Replacing side chains on a nanobody against a PadR family regulator

A tyrosine on a helix, its ring offering both a flat face and a hydrogen-bonding hydroxyl, marks this site on a PadR family transcriptional regulator from Erysipelotrichales. Nearby lie strands and a loop bearing lysine and arginine. The structures here are predictions, and every verdict on binding is computed from their interfaces rather than measured.

Target: MKKTISGNDLIMIFLYLLKQKEMYGYELTKMIKEKTNNTFTIKMSTLYPSLRKLIDAGYVKTRSVVVDNKTRVYYSLEKEGELYLNELIEQYLIKRDLIDSLIFDNNDQGEKTNER

Starting nanobody: QVQLQESGGGLVQPGGSLRLSCAASGFTSSIVYHGWFRQAPGKEREFVAASIWVAAITNYADSVKGRFTISTDNAKNTVYLQMNSLNSGDTAVYYCAALTLEEVDEDGEFPPKYWGQGTQVTVSS

Predicted starting complex, target first:
Amino acid sequence: MKKTISGNDLIMIFLYLLKQKEMYGYELTKMIKEKTNNTFTIKMSTLYPSLRKLIDAGYVKTRSVVVDNKTRVYYSLEKEGELYLNELIEQYLIKRDLIDSLIFDNNDQGEKTNER
Amino acid sequence: QVQLQESGGGLVQPGGSLRLSCAASGFTSSIVYHGWFRQAPGKEREFVAASIWVAAITNYADSVKGRFTISTDNAKNTVYLQMNSLNSGDTAVYYCAALTLEEVDEDGEFPPKYWGQGTQVTVSS
Repeated sequence: MKKTISGNDLIMIFLYLLKQKEMYGYELTKMIKEKTNNTFTIKMSTLYPSLRKLIDAGYVKTRSVVVDNKTRVYYSLEKEGELYLNELIEQYLIKRDLIDSLIFDNNDQGEKTNER
Repeated sequence: QVQLQESGGGLVQPGGSLRLSCAASGFTSSIVYHGWFRQAPGKEREFVAASIWVAAITNYADSVKGRFTISTDNAKNTVYLQMNSLNSGDTAVYYCAALTLEEVDEDGEFPPKYWGQGTQVTVSS
């Protein structure tokens, strides 16, 4: 498969994970890899520029520590980032429901007024 | 060939100032970490300052905070270290360091991989 997760869906995932806790960049990629049973891995060349865009937009803030002459950078969600995450989730659900209604038979979906 | 070239070192009186420069050449991928380290005779190399572009962060060793300022000029592919209020403890060879995006380690840490040859800073009365 040549296509993976789209840009907005990837951003939604990053913001969602950062809502759970403050993380450094590798924690994000590690968590995604583990949660997908090693079937999806994010390259550093995608991760760090994406995080920089989120910082520039005011959605994510950073802090750092230096240990053994290496710098570790921690990322956390800003309030504006949480608001943007909620918007992205809403847009994703609308897209998902629209696609489902187009590629599945109405029998499979049932009527909205049917008892569930 | 990848090179980092420091300049601007020299002899300065206590309380004086110097500005170090580090020009990068030959890099084919983005430099995401610019750092300054120093080494006094008989001592281990120690961290001084770093700028991490992808994280919008600057860090300083406690011993230089408020006196030293790191900055970059991306158009010239150059990083600077402004050193003010120098004292005898700042006497050392200063090394420029860099890391490219592809070389951020698997732990997501920013370990410098490329080093300049160093420039001497001597603070004496």

Numbering runs sequentially along each chain, not by an antibody scheme. Replaced residues always belong to the binder, and the residues they touch belong to the target. Each mutant is built on, and compared with, the best design so far, called the template.

1. Ala55Leu and Glu109Tyr alter the binding loops CDR2 and CDR3. Ala55 touches the target's Val73 and hydrogen-bonds through its backbone to Thr62, while Glu109 forms salt bridges with Lys70 and Arg72. On the matter of this pair, predicted binding is essentially unaffected. Leu55 reaches Tyr48, Val73 and Tyr75, and Tyr109 lies against Val67, Lys70 and Arg72. Added nonpolar contact may offset the lost polar bonds. The template stays.

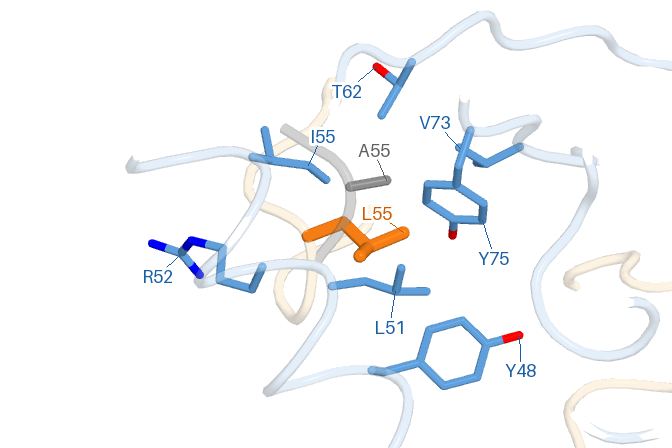
Ala55Leu near the target's Tyr48, Thr62, Val73 and Tyr75, with the old side chain gray, the new one orange and target residues blue. These views use one predicted model apiece and draw its polar contacts as dashes; the text follows the consensus of the predictions, so the two can differ.

2. Ala55Gln comes with Asp105Asn and Gly108Glu in CDR3. Ala55 meets Thr62 and Val73, Asp105 grazes Lys70, and Gly108 brushes Tyr26 and Tyr48. This mutant's predicted grip on the target is looser than before. It cannot be placed reliably on the target, so there are no contacts to explain the loss.

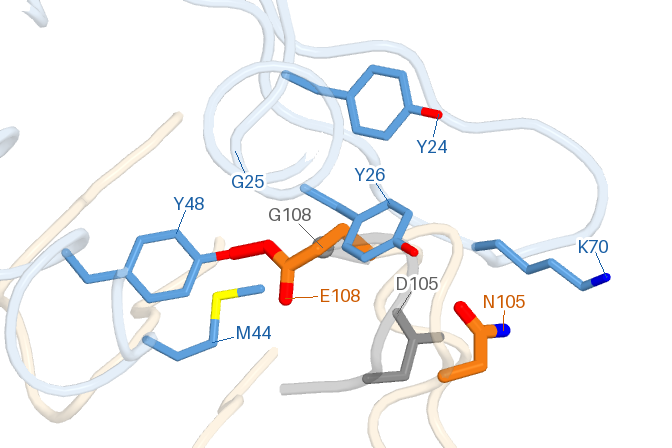
Gly108Glu and Asp105Asn with the target's Tyr26, Tyr48 and Lys70.

3. Asn59Ser in CDR2 joins Glu106Pro and Asp107Glu in CDR3. Asn59 hydrogen-bonds to the target's Ser64, Glu106 skims Tyr26, and Asp107 skims Tyr24, Tyr26 and Arg72. Bearing these replacements, the binder is predicted to bind more strongly, and this mutant becomes the template. All the new side chains make only faint contact, but the binder's framework residues Arg45 and Phe47 gain backbone hydrogen bonds to the target's Asn69. Those bonds also arise in mutant 1 without benefit, so they are not a full explanation. Proline may help by stiffening CDR3.

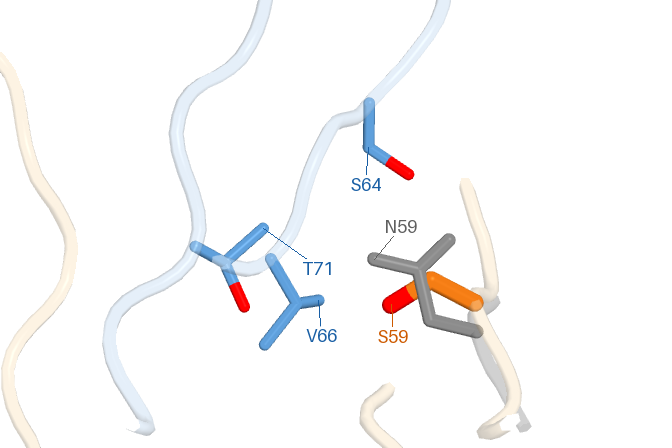
Asn59Ser with the target's Ser64, Val66 and Thr71.

4. Gly108Asp and Pro111Ser both fall in CDR3. Gly108 lightly touches the target's Tyr24, Tyr26, Tyr48 and Thr71 to Val73, and Pro111 rests on Lys70. The pair appears beneficial to predicted binding and gives the new template. Asp108 forms a salt bridge with Lys70, which Ser111 hardly reaches. In this model the binder's Glu109 sits by Tyr24, Gly25 and Tyr48, and its Glu107 bonds to Tyr26. Charge pairing and a reseated loop may both contribute, though neither replacement is tested alone.

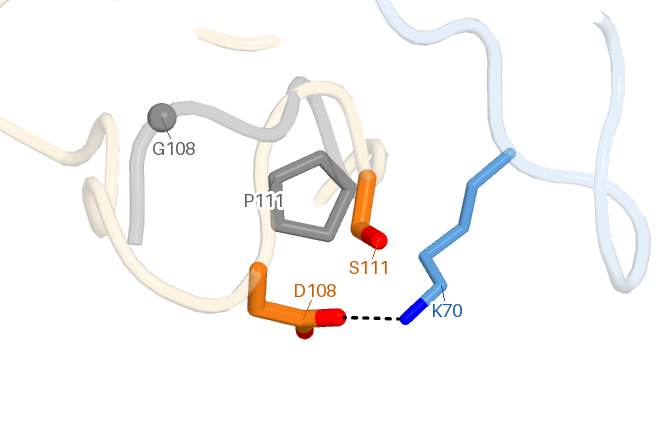
Gly108Asp and Pro111Ser beside the target's Lys70, with the old binder laid onto the new pose.

5. Glu107Ile and Glu109Val exchange CDR3 acids for nonpolar side chains. Glu107 lies against and hydrogen-bonds to the target's Tyr26; Glu109 touches Tyr24 and hydrogen-bonds to Tyr48 and the Gly25 backbone. Should both be made, recognition of the target is expected to deteriorate. Ile107 stays on Tyr26 and gains a backbone bond to Arg72, while Val109 moves to Arg72. Neither side chain can hydrogen-bond, which probably accounts for the cost.

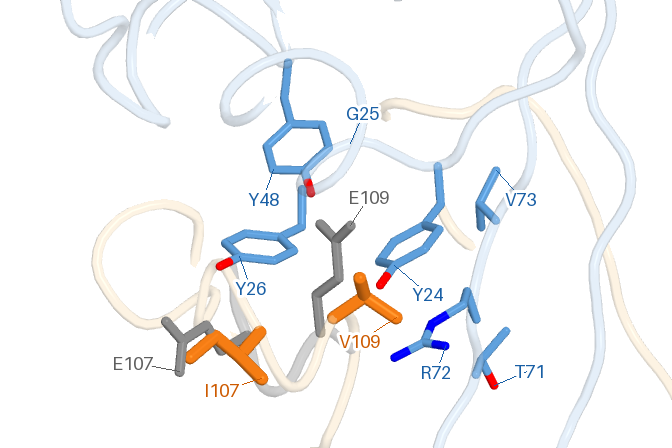
Glu109Val and Glu107Ile with the target's Tyr24, Gly25, Tyr26, Tyr48 and Arg72.

6. Tyr33Trp in CDR1 accompanies Glu103Asp and Asp105Asn in CDR3. None of the old residues touches the target consistently. As for this trio, predicted binding is about the same. Trp33 hydrogen-bonds to the target's Thr71, and the binder's Phe47 and Ile52 gain contact with Thr71 and Val73 respectively, while Asp103 and Asn105 remain unengaged. An extra hydrogen bond need not bring a gain, perhaps because it merely replaces one to water.

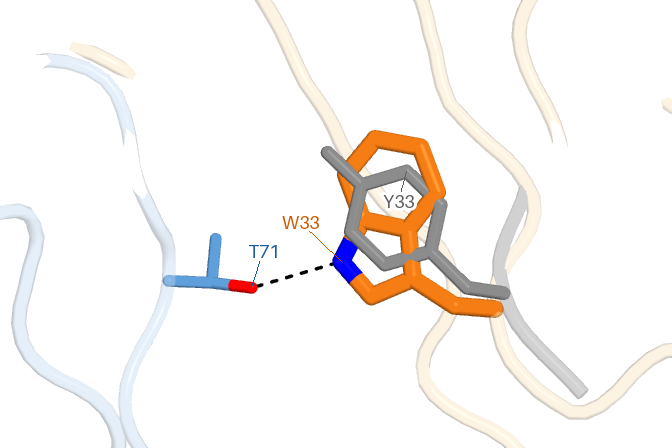
Tyr33Trp beside the target's Thr71.

7. Tyr33Trp and Asp105Asn are now made without the change at 103, again replacing residues with no lasting target contact. The mutant's modelled grip is no tighter or looser than before. Trp33 again bonds to Thr71. The binder's Val104 gains the target's Met44, while its Phe37 leaves Asn69 and its Glu109 no longer presses against Tyr48. These shifts may cancel.

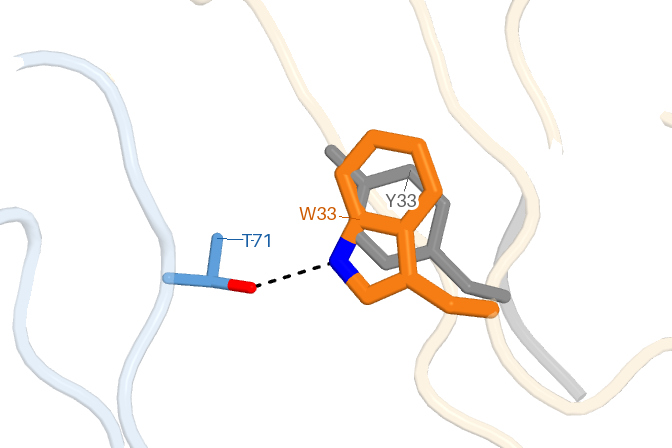
Tyr33Trp and the target's Thr71.

8. Ile57Tyr in CDR2 is combined with Leu101Tyr and Phe110Met in CDR3. Ile57 covers the target's Thr62, Arg63 and Ser64, and Leu101 leans on Tyr48. Phe110 touches Tyr48 and Val73 and pairs backbone to backbone with Thr71. With these replacements, the binder is predicted to bind far less strongly. No trustworthy pose emerges. Reshaping several nonpolar contacts at once may spoil the fit, but the damage cannot be assigned to one position.

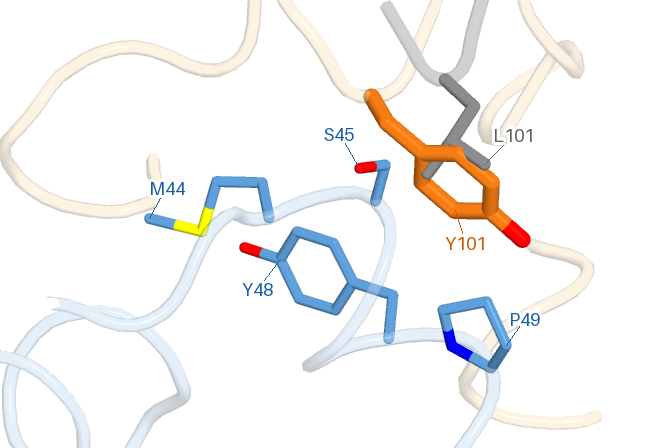
Leu101Tyr with the target's Met44, Ser45, Tyr48 and Pro49.

9. Tyr33Trp is paired this time with Glu103Asp; neither old residue has a steady partner on the target. The pair appears inconsequential for predicted binding. Trp33 bonds to Thr71, Asp103 stays clear, and the surrounding shifts repeat those of mutant 7. Together, mutants 6, 7 and 9 suggest that positions 33, 103 and 105 tolerate conservative changes without profiting from them.

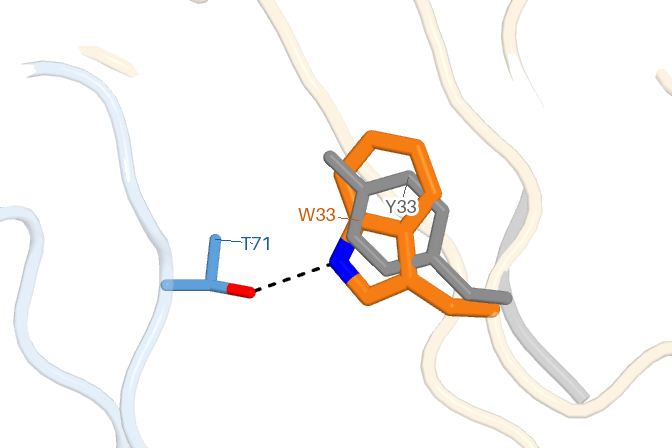
Tyr33Trp next to the target's Thr71.

10. Thr58Ser removes a methyl group in CDR2, and Phe110Tyr adds a hydroxyl in CDR3. Thr58 grazes the target's Ser64; Phe110 touches Tyr48 and Val73 and bonds to the Thr71 backbone. Should these be made, recognition is expected to continue largely unaltered. Ser58 has no steady contact. Tyr110 gives up Tyr48 but keeps the backbone bond and lies on Thr71 and Val73, suggesting that either ring can hold this strand.

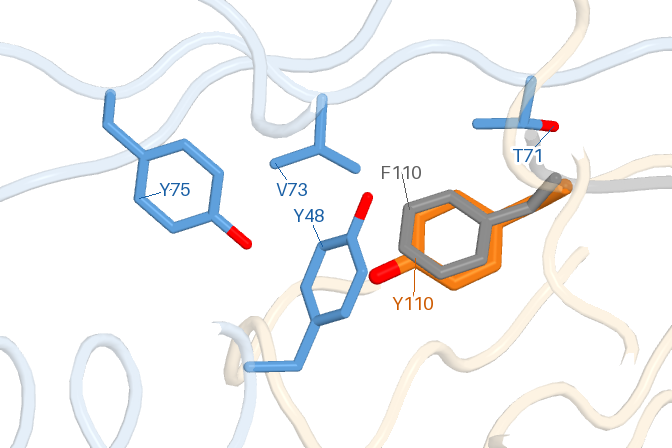
Phe110Tyr with the target's Tyr48, Thr71, Val73 and Tyr75.

11. Ser59Asn restores the starting residue, alongside Glu109His and Phe110His. In the template, Ser59 hydrogen-bonds to the target's Thr71, Glu109 engages Tyr24, Gly25 and Tyr48, and Phe110 spans Tyr48, Thr71 and Val73. On the matter of these replacements, predicted binding suffers badly. Asn59 returns to Ser64, His109 turns to Lys70 and Arg72, and His110 bonds to Thr71 but loses Tyr48 and Val73. The framework's backbone bonds to Asn69 also vanish. Losing several anchors together probably explains the size of the drop.

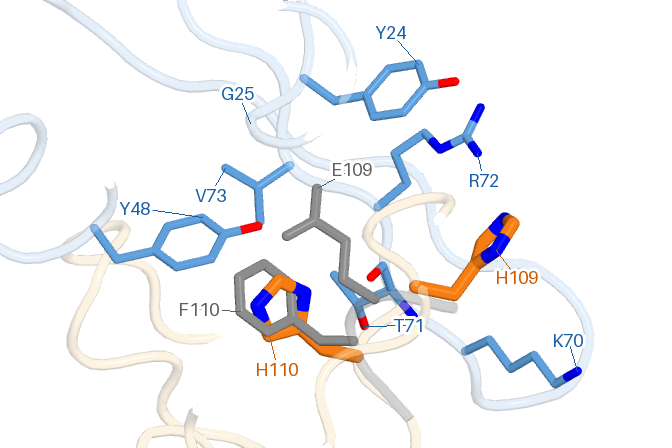
Glu109His and Phe110His with the target's Tyr48, Lys70, Thr71, Arg72 and Val73.

12. Val54Phe in CDR2 comes with Glu107Asp and Glu109Thr. Val54 touches the target's Tyr48, Glu107 bonds to Tyr26, and Glu109 bonds to Gly25 and Tyr48. The predicted grip is much looser than before. Phe54 reaches Tyr48 and Pro49, Asp107 forms a salt bridge with Arg72, and Thr109 meets Lys70 and Arg72. The binder's Asp108 abandons its Lys70 salt bridge for Gly25 and Tyr48, and its Pro106 leaves Tyr26 and Met44. CDR3 seems to slip out of register, and the new bonds apparently do not compensate.

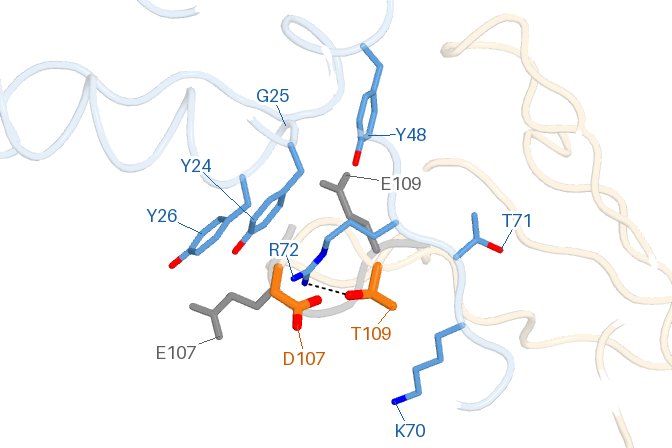
Glu109Thr and Glu107Asp with the target's Gly25, Tyr26, Tyr48, Lys70 and Arg72.

13. Ala56Leu and Ser59Leu enlarge small CDR2 residues. Ala56 sits against the target's Arg52, and Ser59 bonds to Thr71. Carrying both leucines, the binder is predicted to bind less strongly. Leu56 meets Ile55 instead, Leu59 touches Ser64 and Thr71 without hydrogen-bonding, and the binder's Arg45 and Phe47 lose Asn69. Extra bulk may push the framework away from that target loop.

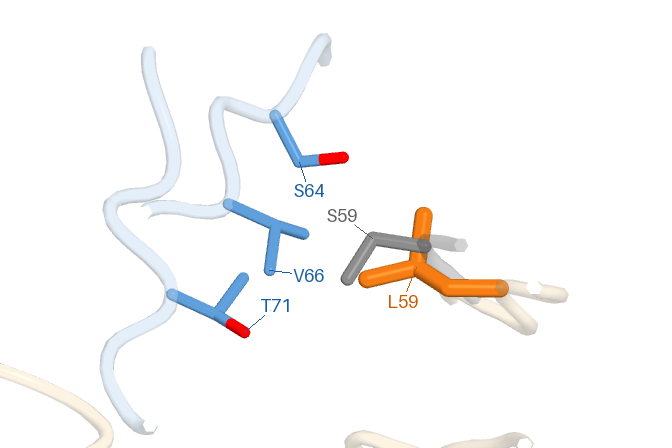
Ser59Leu with the target's Ser64, Val66 and Thr71.

14. Ile57His, Pro106Ile and Ser111Lys span CDR2 and CDR3. Ile57 lies along the target's Thr62 to Ser64, Pro106 touches Tyr26 and Met44, and Ser111 brushes Lys70. The combination appears detrimental to predicted binding. His57 adds hydrogen bonds to Thr62 and Ser64, but Ile106 loses Met44, and the framework's backbone bonds to Asn69 go. Lys111 lies against the target's Lys70, where like charges may add a penalty.

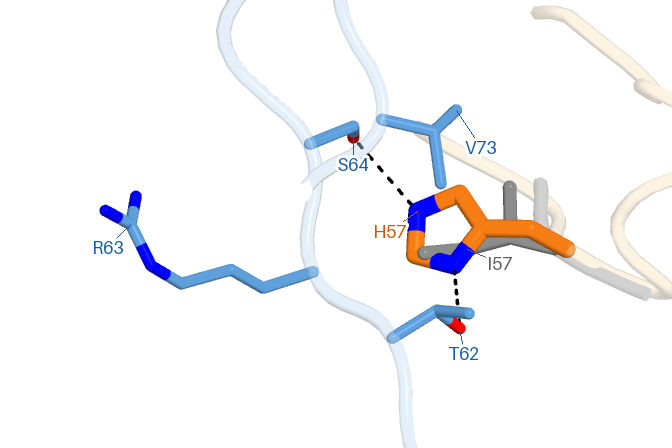
Ile57His with the target's Thr62, Arg63, Ser64 and Val73.

15. Ala56Arg and Ser59Gln are made with Phe110Tyr. Ala56 touches the target's Arg52, Ser59 bonds to Thr71, and Phe110 meets Tyr48, Thr71 and Val73. Should all be made, recognition is expected to deteriorate sharply. Arg56 forms a salt bridge with the target's Asp56 but sits near the positive Arg52. Gln59 bonds to Ser64 and Thr71, yet the framework again loses its bonds to Asn69. Tyr110 behaves as in mutant 10, where it is tolerated, so suspicion falls on bulk and charge in CDR2.

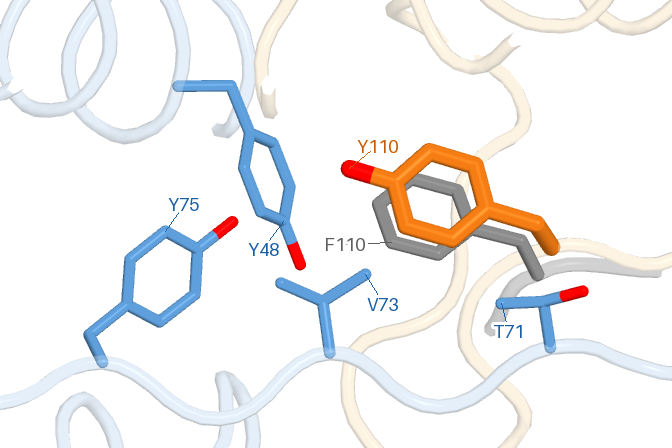
Phe110Tyr among the target's Tyr48, Thr71, Val73 and Tyr75.

16. Ala56Pro joins Leu101Phe and Ser111Asn. Ala56 touches the target's Arg52, Leu101 rests on Tyr48, and Ser111 skims Lys70. As for this set, predicted binding suffers. Pro56 keeps Arg52, Phe101 touches Ser45 and Tyr48, and Asn111 contacts Lys70. However, the binder's Ala55 loses its backbone bond to Thr62, and its Glu109 loses the bond to Gly25. Proline may distort CDR2, or the larger ring may displace CDR3.

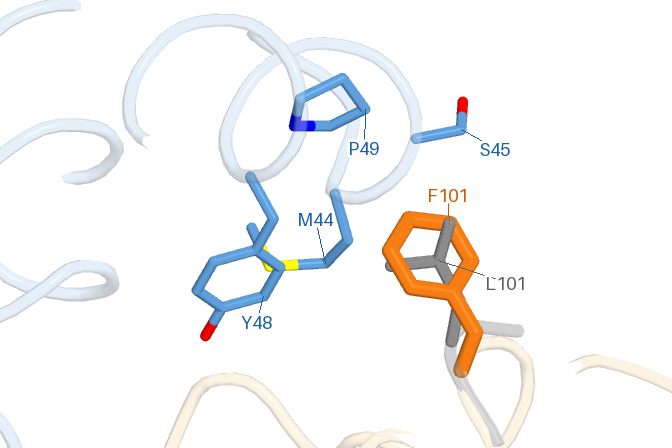
Leu101Phe with the target's Met44, Ser45, Tyr48 and Pro49.

17. Trp53Phe in CDR2 accompanies Val104Tyr and Glu109Tyr. Trp53 lies against the target's Arg52 and bonds to it through the backbone, Val104 touches Tyr48, and Glu109 engages Tyr24, Gly25 and Tyr48. The modelled grip is looser than before. Phe53 preserves the Arg52 contacts, and Tyr104 reaches Met44 and bonds to Tyr48. Tyr109 moves to Lys70 and Arg72, while the binder's Pro106 and Glu107 stop leaning on Tyr26. Glu109Tyr is tolerated in mutant 1, so any cost here probably reflects the role Glu109 has since acquired.

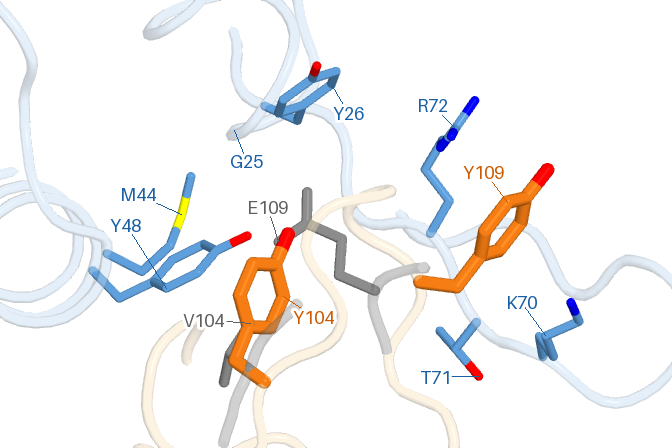
Glu109Tyr and Val104Tyr with the target's Tyr26, Met44, Tyr48, Lys70 and Arg72.

18. Leu101Asn and Pro106Tyr both alter CDR3. Leu101 rests on the target's Tyr48, and Pro106 on Tyr26 and Met44. Bearing this pair, the binder is predicted to bind far less strongly. Polar Asn101 only grazes Met44, Ser45 and Tyr48. Tyr106 keeps proline's partners, though the binder's Glu107 no longer lies against Tyr26. Lost nonpolar contact with Tyr48 and a more flexible loop are both plausible causes.

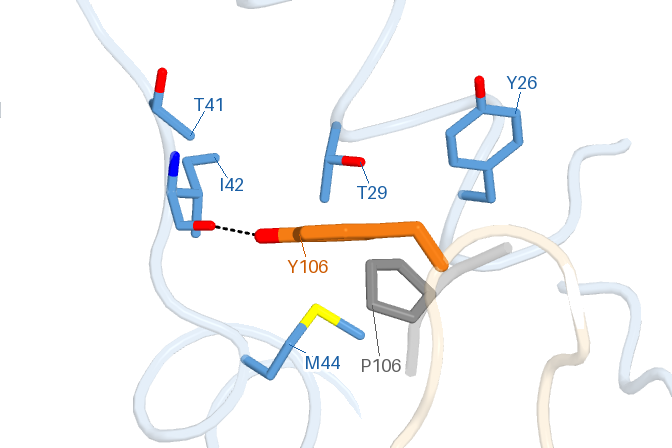
Pro106Tyr with the target's Tyr26, Thr29, Thr41, Ile42 and Met44.

The best design overall is mutant 4, carrying Asn59Ser, Glu106Pro, Asp107Glu, Gly108Asp and Pro111Ser. It is predicted to bind far better than the starting nanobody, although its modelled interface is only moderately certain.

Final nanobody: QVQLQESGGGLVQPGGSLRLSCAASGFTSSIVYHGWFRQAPGKEREFVAASIWVAAITSYADSVKGRFTISTDNAKNTVYLQMNSLNSGDTAVYYCAALTLEEVDPEDEFSPKYWGQGTQVTVSS

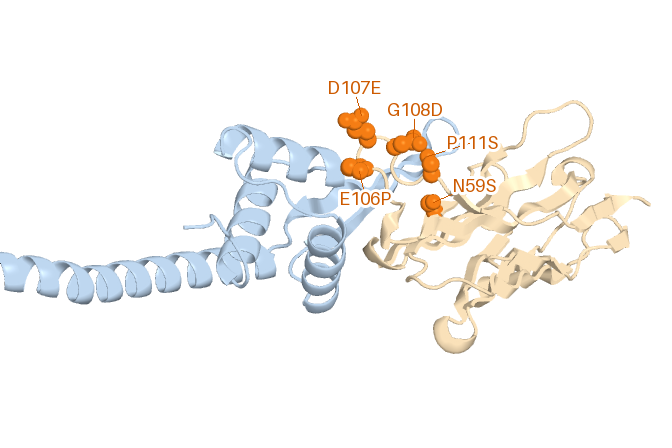
The whole final complex, with the target pale blue, the binder pale orange and side chains that differ from the start as orange spheres.

What does this target want? Since replacements always come in groups, preferences at single positions remain inferences. The predictions favor nonpolar side chains around the target's Tyr48, supplied by the binder's Val54, Leu101 and Val104, and phenylalanine or tyrosine at binder position 110, against Val73 and backbone-paired with Thr71. They favor Pro106 on the target's Tyr26 and Met44, followed by an acidic run: Glu107 for Tyr26, Asp108 for Lys70, and Glu109 for Gly25 and Tyr48.

In CDR2, the predictions favor Ala56 beside the target's Arg52, Ile57 along Thr62 to Ser64, and a small polar Ser59 at Thr71, with the framework close enough to bond to Asn69. They disfavor bulk at binder positions 56 and 59, positive charge facing Arg52 or Lys70, a polar residue at 101, and removing Glu109 once it is seated. Added contacts bring no predicted gain when they come at the expense of these anchors.